The target is an HTH arsR-type domain-containing protein from Planctomycetota bacterium.

Target sequence: MELDRLIHERVRLGIVSALAVNGSLTFTDLRSLLGTTDGNLSAHARRLEDAGYVLCRKTFEGRTPKTEYQLTDIGRQELNAYLNHMEAIIQATRD

Starting antibody Fv, numbered sequentially along each chain: VH: QVHLVQSGAEVKKPGASVKVSCKASGYTSTYYAIHWVRQAPGQRLEWMGWILLQNGRTRYSQKFQDRVTITRDTSASTAYMELSSLRSEDTAVYYCALTLQVSPEPKIPIWGQGTMVTVSS VL: DIVMTQSPDSLAVSLGERATINCKSSQNLVYYFDQKNALAWYQQKPGQPPKLLFYWASTRASGVPDRFSGSGSGTDFTLTISSLQAEDVAVYYCHQYYNTPSTFGGGTKVEIK

All structures and binding outcomes here are computed predictions, not measurements.

## Round 1: heavy P104W, light D34Y/Y97W

Light D34 forms a salt bridge with target R76, which heavy P104 grazes, and the light Y97 backbone hydrogen-bonds to target Q77. Which binds more tightly, this variant or the starting design?

The starting design, by prediction. The variant has no reliable pose, though losing the salt bridge may contribute.

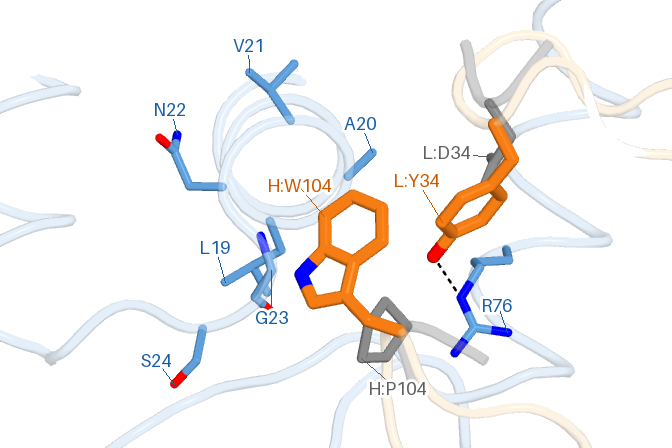
Heavy P104W and light D34Y near target V21 and R76, with old side chains gray, new ones orange and target residues blue. Each close-up shows one of several predicted models, with close polar atoms joined by dashes; the text goes by what most predictions agree on, which may be fewer bonds.

## Round 2: heavy V102F, light Y32N/Y98P

Heavy V102 brushes target L55, Q70 and D73. Light Y32 contacts target N80, L83, N84 and E87, and light Y98 hydrogen-bonds to that same N84. Do these swaps help or harm?

They harm predicted binding badly. No convincing pose emerges to show which is responsible.

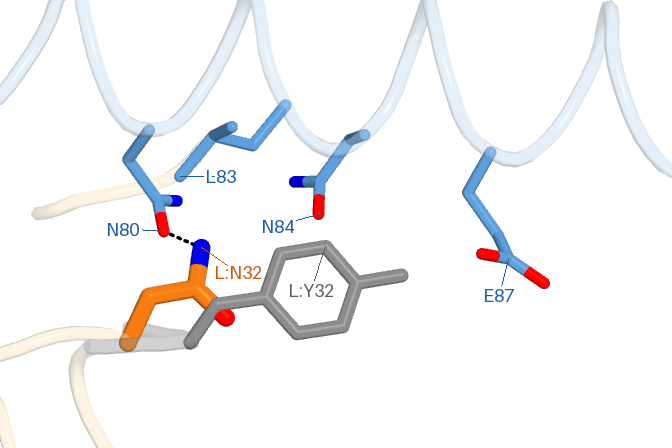
Light Y32N beside target N80, L83, N84 and E87.

## Round 3: heavy R59L/E105D, light F33R

Heavy R59 pairs with target E78, heavy E105 skims target D73, and light F33 rests on target A20, L79 and L83. Would this make a better binder?

Probably not; it looks worse. The pose is uncertain, but breaking a salt bridge and putting charge on a greasy patch are plausible costs.

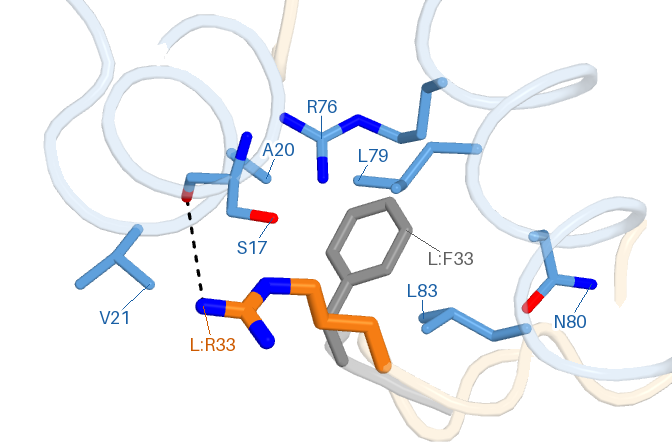
Light F33R near target A20, L79 and L83.

## Round 4: light Y31F/F33N/W56Y

Light Y31 lies against target R76, Q77 and N80, light F33 covers the hydrophobic patch, and light W56 has no steady contact. Does the variant or the current lead bind more tightly?

The lead is predicted to win by far. The variant cannot be placed confidently; small, polar asparagine may cover the patch poorly.

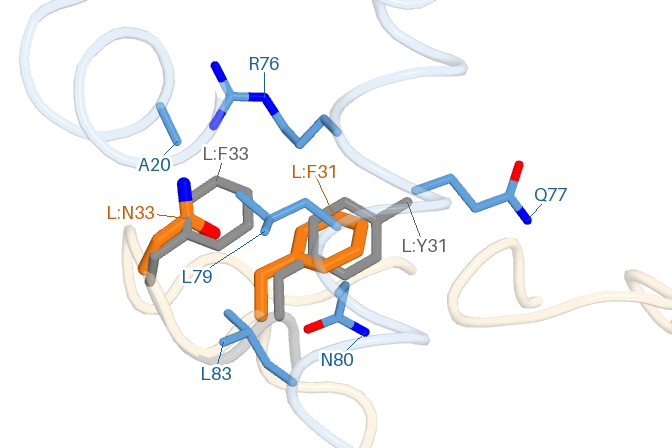
Light F33N/Y31F near target A20, R76, N80 and L83.

## Round 5: heavy R57G/P104L, light N99D

Heavy R57 leans on target A51, while heavy P104 and light N99 graze target R76 and Q77, respectively. Help or harm?

Considerable harm, the prediction says. Without a trustworthy pose, the cause stays open.

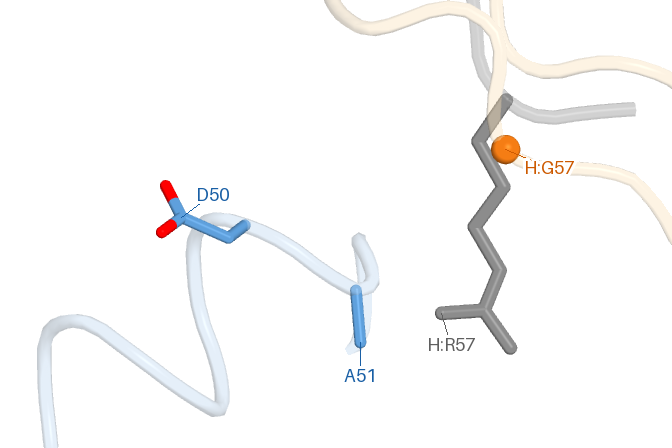
Heavy R57G beside target D50 and A51.

## Round 6: heavy Q101R/S103N, light Y32N

Heavy Q101 sits on target T72, heavy S103 hydrogen-bonds to target Q70 and L71, and light Y32 grips the target helix from N80 to E87. Would these swaps improve things?

Probably, yes, and the variant becomes the current lead. In a shifted pose, heavy R101 forms a salt bridge with target E49 and packs against L55, while heavy Y32 gains target G52 and T72. Those gains may outweigh both new asparagines lacking steady contacts. Light Y32N also appeared in round 2, so it can evidently be tolerated in other company.

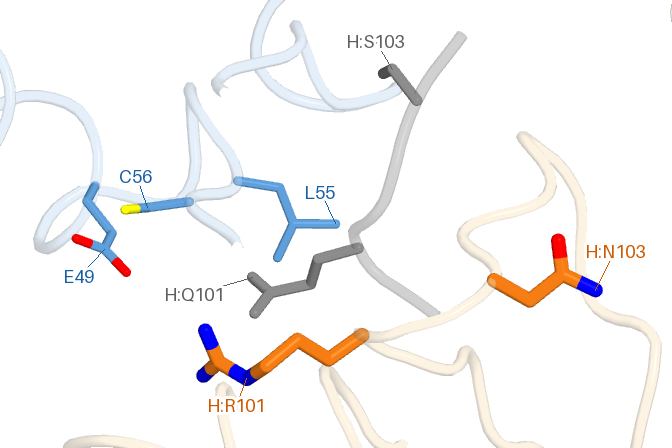
Heavy Q101R/S103N near target E49, L55 and C56, with the old binder overlaid on the new pose.

## Round 7: heavy W50G/N55D, light Y31K

Heavy W50 covers target I74, heavy N55 hydrogen-bonds to the target D50 backbone, and light Y31 lies on target R76 and N80. Which binds better, variant or lead?

The lead, by a wide predicted margin. No pose is dependable, but the swaps strip away a large ring and risk placing like charges beside target D50 and R76.

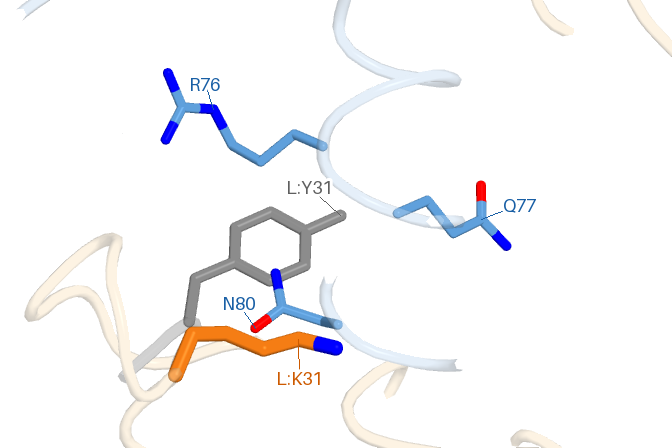
Light Y31K near target R76, Q77 and N80.

## Round 8: heavy Y32H/R101M, light F33M

Heavy Y32 touches target G52, L55 and T72, and heavy R101 pairs with target E49. Light F33 contacts target A20, R76, L79 and N80. Does this set help or harm?

It harms predicted binding. The pose moves, heavy M101 settles on target T72 and I74, and light M33 stays on the patch. Heavy H32 holds nothing steadily, so losing the tyrosine's contacts may be part of the cost.

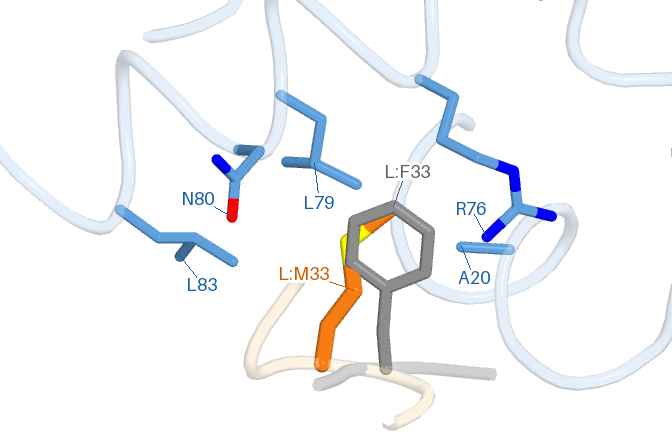
Light F33M among target A20, R76, L79 and L83.

## Round 9: heavy Q54Y/R57L, light T100S

Heavy Q54 skims target E49 and D50, heavy R57 rests on target A51, and light T100 hydrogen-bonds to target Q77. Would the binder improve?

Probably not; it looks worse. Heavy Y54 gains a hydrogen bond to the target E49 backbone and heavy L57 still reaches A51, but light S100 lets go of target Q77, one possible reason.

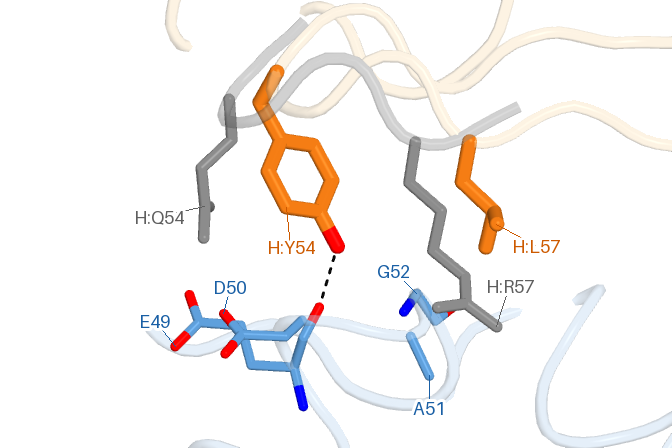
Heavy Q54Y/R57L beside target E49, D50 and A51.

## Round 10: heavy L52F/R57N, light F33L

Heavy L52 brushes target D50, A51, G52 and I74, heavy R57 meets target A51, and light F33 fills the patch around target A20. Does variant or lead hold tighter?

The lead is expected to, by far. The variant finds no credible pose, leaving the drop unexplained.

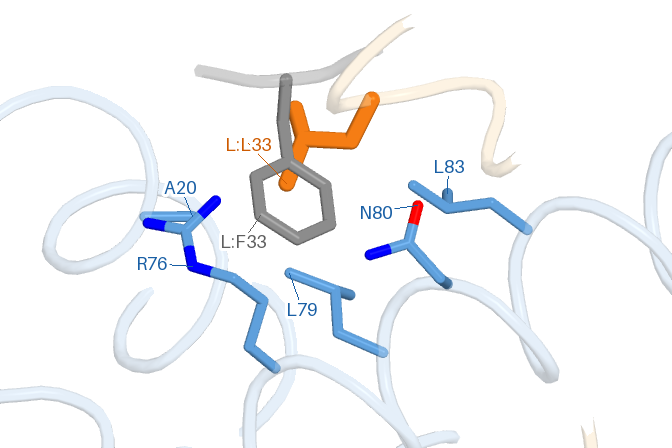
Light F33L near target A20, L79 and L83.

## Round 11: light F33Y/Y97Q/Y98F

Light F33 occupies its patch, light Y97 contacts target D73 and Q77, and light Y98 hydrogen-bonds to target N80. Are these swaps helpful or harmful?

Very harmful, as modelled. The pose is unresolved, though adding a hydroxyl at a greasy site and removing one beside a polar residue could both hurt.

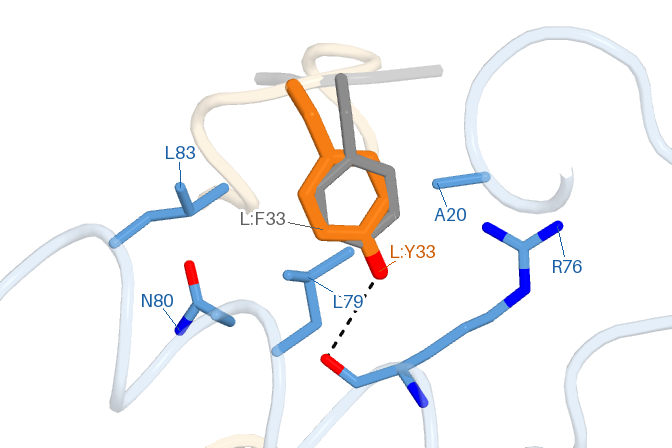
Light F33Y near target A20, R76, L79 and L83.

## Round 12: heavy L52I/R59Q, light D34P

Heavy L52 grazes the target around A51 and I74. Heavy R59 and light D34 form salt bridges with target E78 and R76, respectively. Would this variant be better?

Probably not; it looks much worse. There is no firm pose to inspect, but erasing both charge pairs is a likely cost.

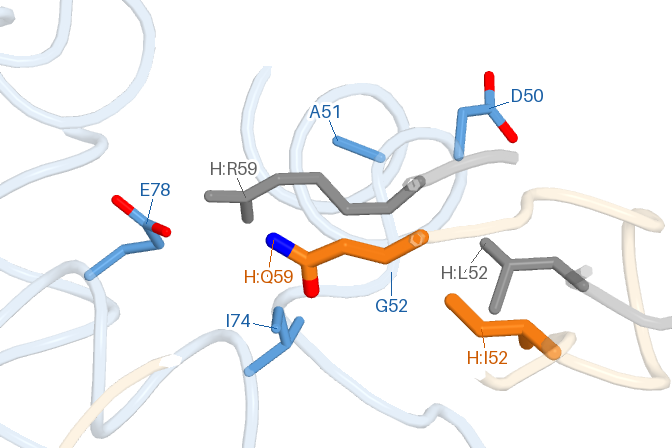
Heavy L52I/R59Q near target A51, I74 and E78.

## Round 13: heavy R101M, light Y31F/Y97S

Heavy R101 engages target E49 and L55, light Y31 lies on target R76 and N80, and light Y97 touches target D73 and Q77. Which binds more tightly, variant or lead?

The variant, by prediction, and it becomes the current lead. Heavy M101 packs against target L55, Q70 and T72. Light F31 keeps the tyrosine's partners, suggesting the ring is enough, and light S97 keeps the backbone bond to target Q77. Light K36 also no longer crowds target R76, perhaps easing repulsion. Heavy R101M and light Y31F each appeared in a losing set earlier, so neither guarantees a gain.

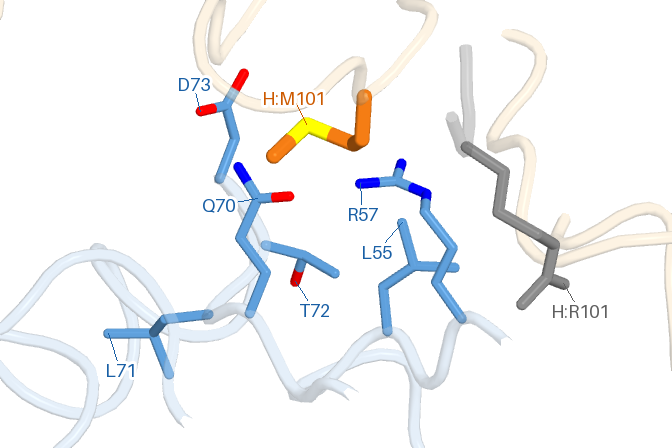
Heavy R101M near target L55, Q70 and T72, with the old binder overlaid on the new pose.

## Round 14: heavy M101R/N103R, light N99Y

Heavy M101 sits on target L55, Q70 and T72, heavy N103 now hydrogen-bonds to target S24, and light N99 skims target Q77. Do the swaps help or harm?

They harm predicted binding. Heavy R101 reaches target L55 and C56 without regaining its salt bridge, heavy R103 meets target Q70, and light Y99 adds contacts including target A81 and N84. Those may not repay the lost S24 bond and light F33 slipping off target L83.

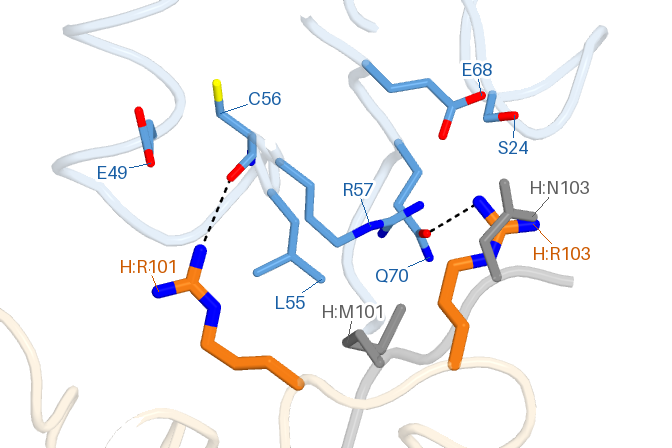
Heavy M101R/N103R near target S24, L55, C56 and Q70.

## Round 15: heavy N103V, light F31W/N99G

Heavy N103 bonds to target S24, light F31 rests on target R76 and N80, and light N99 brushes target Q77. Would this improve the binder?

Probably not; it looks weaker. Light W31 keeps the same partners, and the light G99 backbone takes a bond to target Q77 as light T100 loses one. Heavy V103 cannot replace asparagine's side-chain hydrogen bond, which may matter.

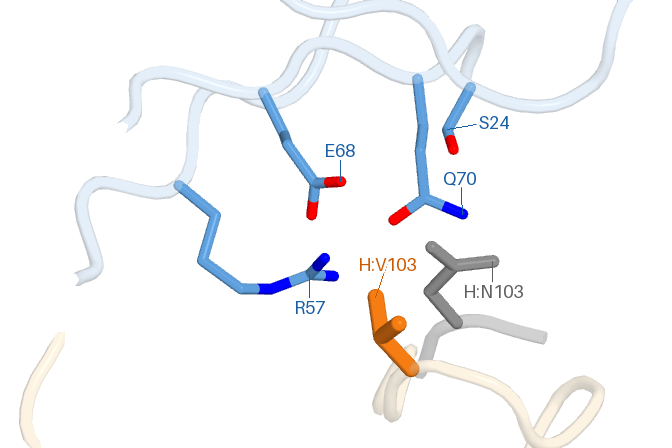
Heavy N103V near target S24, R57, E68 and Q70.

## Round 16: heavy P109M, light A38Y/S97N

Neither heavy P109 nor light A38 touches the target steadily, and the light S97 backbone bonds to target Q77. Does variant or lead bind better?

The variant is predicted to, and becomes the current lead. Light Y38 packs against target R76, while light N97 hydrogen-bonds to target D73 and the R76 backbone. Heavy M109 stays out of contact. The pose shifts, bringing heavy L52 onto target I74 and heavy R57 onto target Y53. The gain may be shared across these contacts.

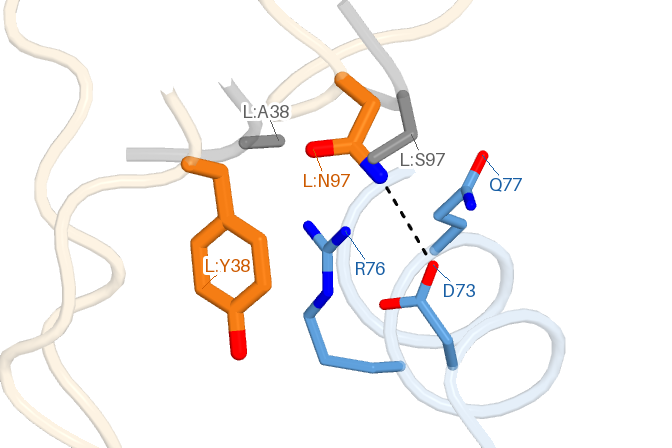
Light S97N/A38Y beside target D73, R76 and Q77.

## Round 17: heavy Y31D/Q54N/L100E

Heavy Y31 skims the target around G52 and L55, heavy Q54 grazes target E49 and D50, and heavy L100 has no steady partner. Help or harm?

Harm, the prediction says. Heavy D31 gains a salt bridge with target R57, but heavy N54 makes only glancing contact and heavy E100 approaches acidic target D73. The pose shifts, costing heavy L52 and R57 their holds on target I74 and Y53, which may outweigh the new bridge.

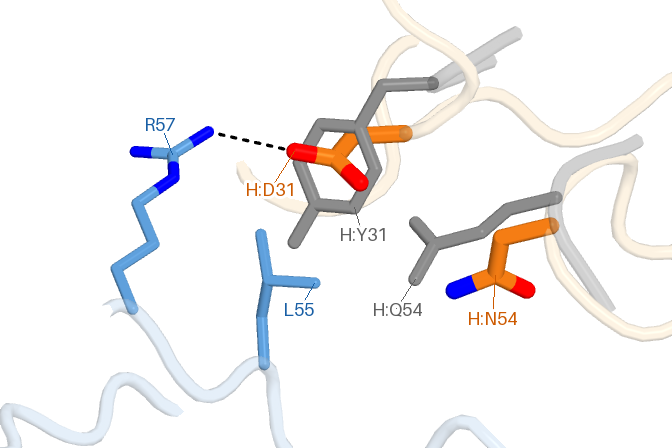
Heavy Y31D/Q54N near target L55 and R57, with the old binder overlaid on the new pose.

## Round 18: heavy Y31D/L100E, light A61E

Heavy Y31 again starts with glancing contacts around target L55, while heavy L100 and light A61 have no steady ones. Would this combination do better than the lead?

Probably not; it looks worse. Heavy D31 meets target L55, heavy E100 grazes target D73, and light E61 holds nothing. The same contacts disappear as in round 17, pointing to the shared heavy Y31D/L100E pair without separating the two.

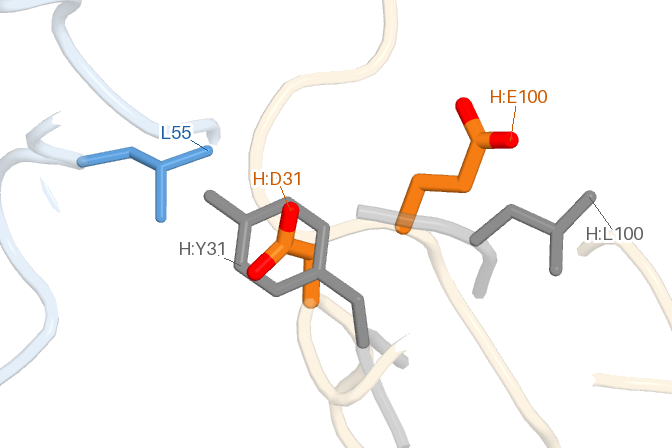
Heavy Y31D/L100E with target L55, showing the old binder overlaid on the new pose.

## What this target wants

The best design comes from round 16 and carries heavy Q101M/S103N/P109M and light Y31F/Y32N/A38Y/Y97N. It is predicted to bind far better than the start, with moderate confidence in its interface.

Final sequence: VH: QVHLVQSGAEVKKPGASVKVSCKASGYTSTYYAIHWVRQAPGQRLEWMGWILLQNGRTRYSQKFQDRVTITRDTSASTAYMELSSLRSEDTAVYYCALTLMVNPEPKIMIWGQGTMVTVSS VL: DIVMTQSPDSLAVSLGERATINCKSSQNLVFNFDQKNYLAWYQQKPGQPPKLLFYWASTRASGVPDRFSGSGSGTDFTLTISSLQAEDVAVYYCHQNYNTPSTFGGGTKVEIK

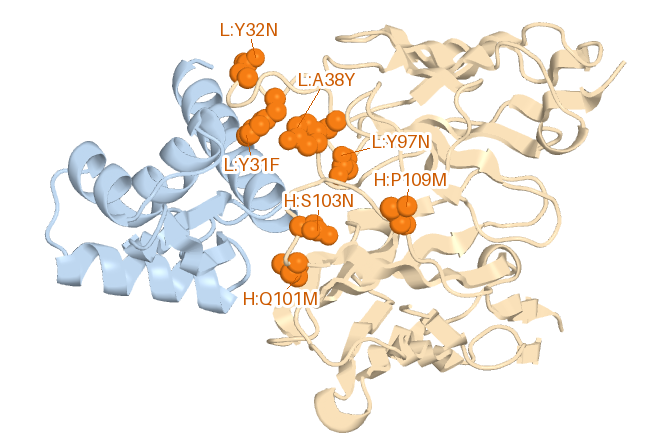
The final complex, with the target pale blue, the binder pale orange and side chains that differ from the start as orange spheres.

The predictions favor hydrophobic cover in two places: heavy W50, L52 and M101 around target I74, and light F33 on target S17, A20, V21 and L83. Every set replacing that phenylalanine fared worse. They also favor aromatic rings at light 31 and 38 against target R76, and polar residues at light 97 to 99, whose side chains and backbone hydrogen-bond to target D73, R76, N80 and N84.

On the heavy chain, the modelled interface uses N55 to bond to the backbone of target D50 and A51, R57 to engage target Y53, and R59 to pair with target D4 and E78.

Since swaps always came in groups, these preferences are inferences. With that caveat, the predictions argue against removing the heavy-chain arginines at 57 and 59 or light D34, putting charge at light 33, and making heavy 31 and 100 acidic together.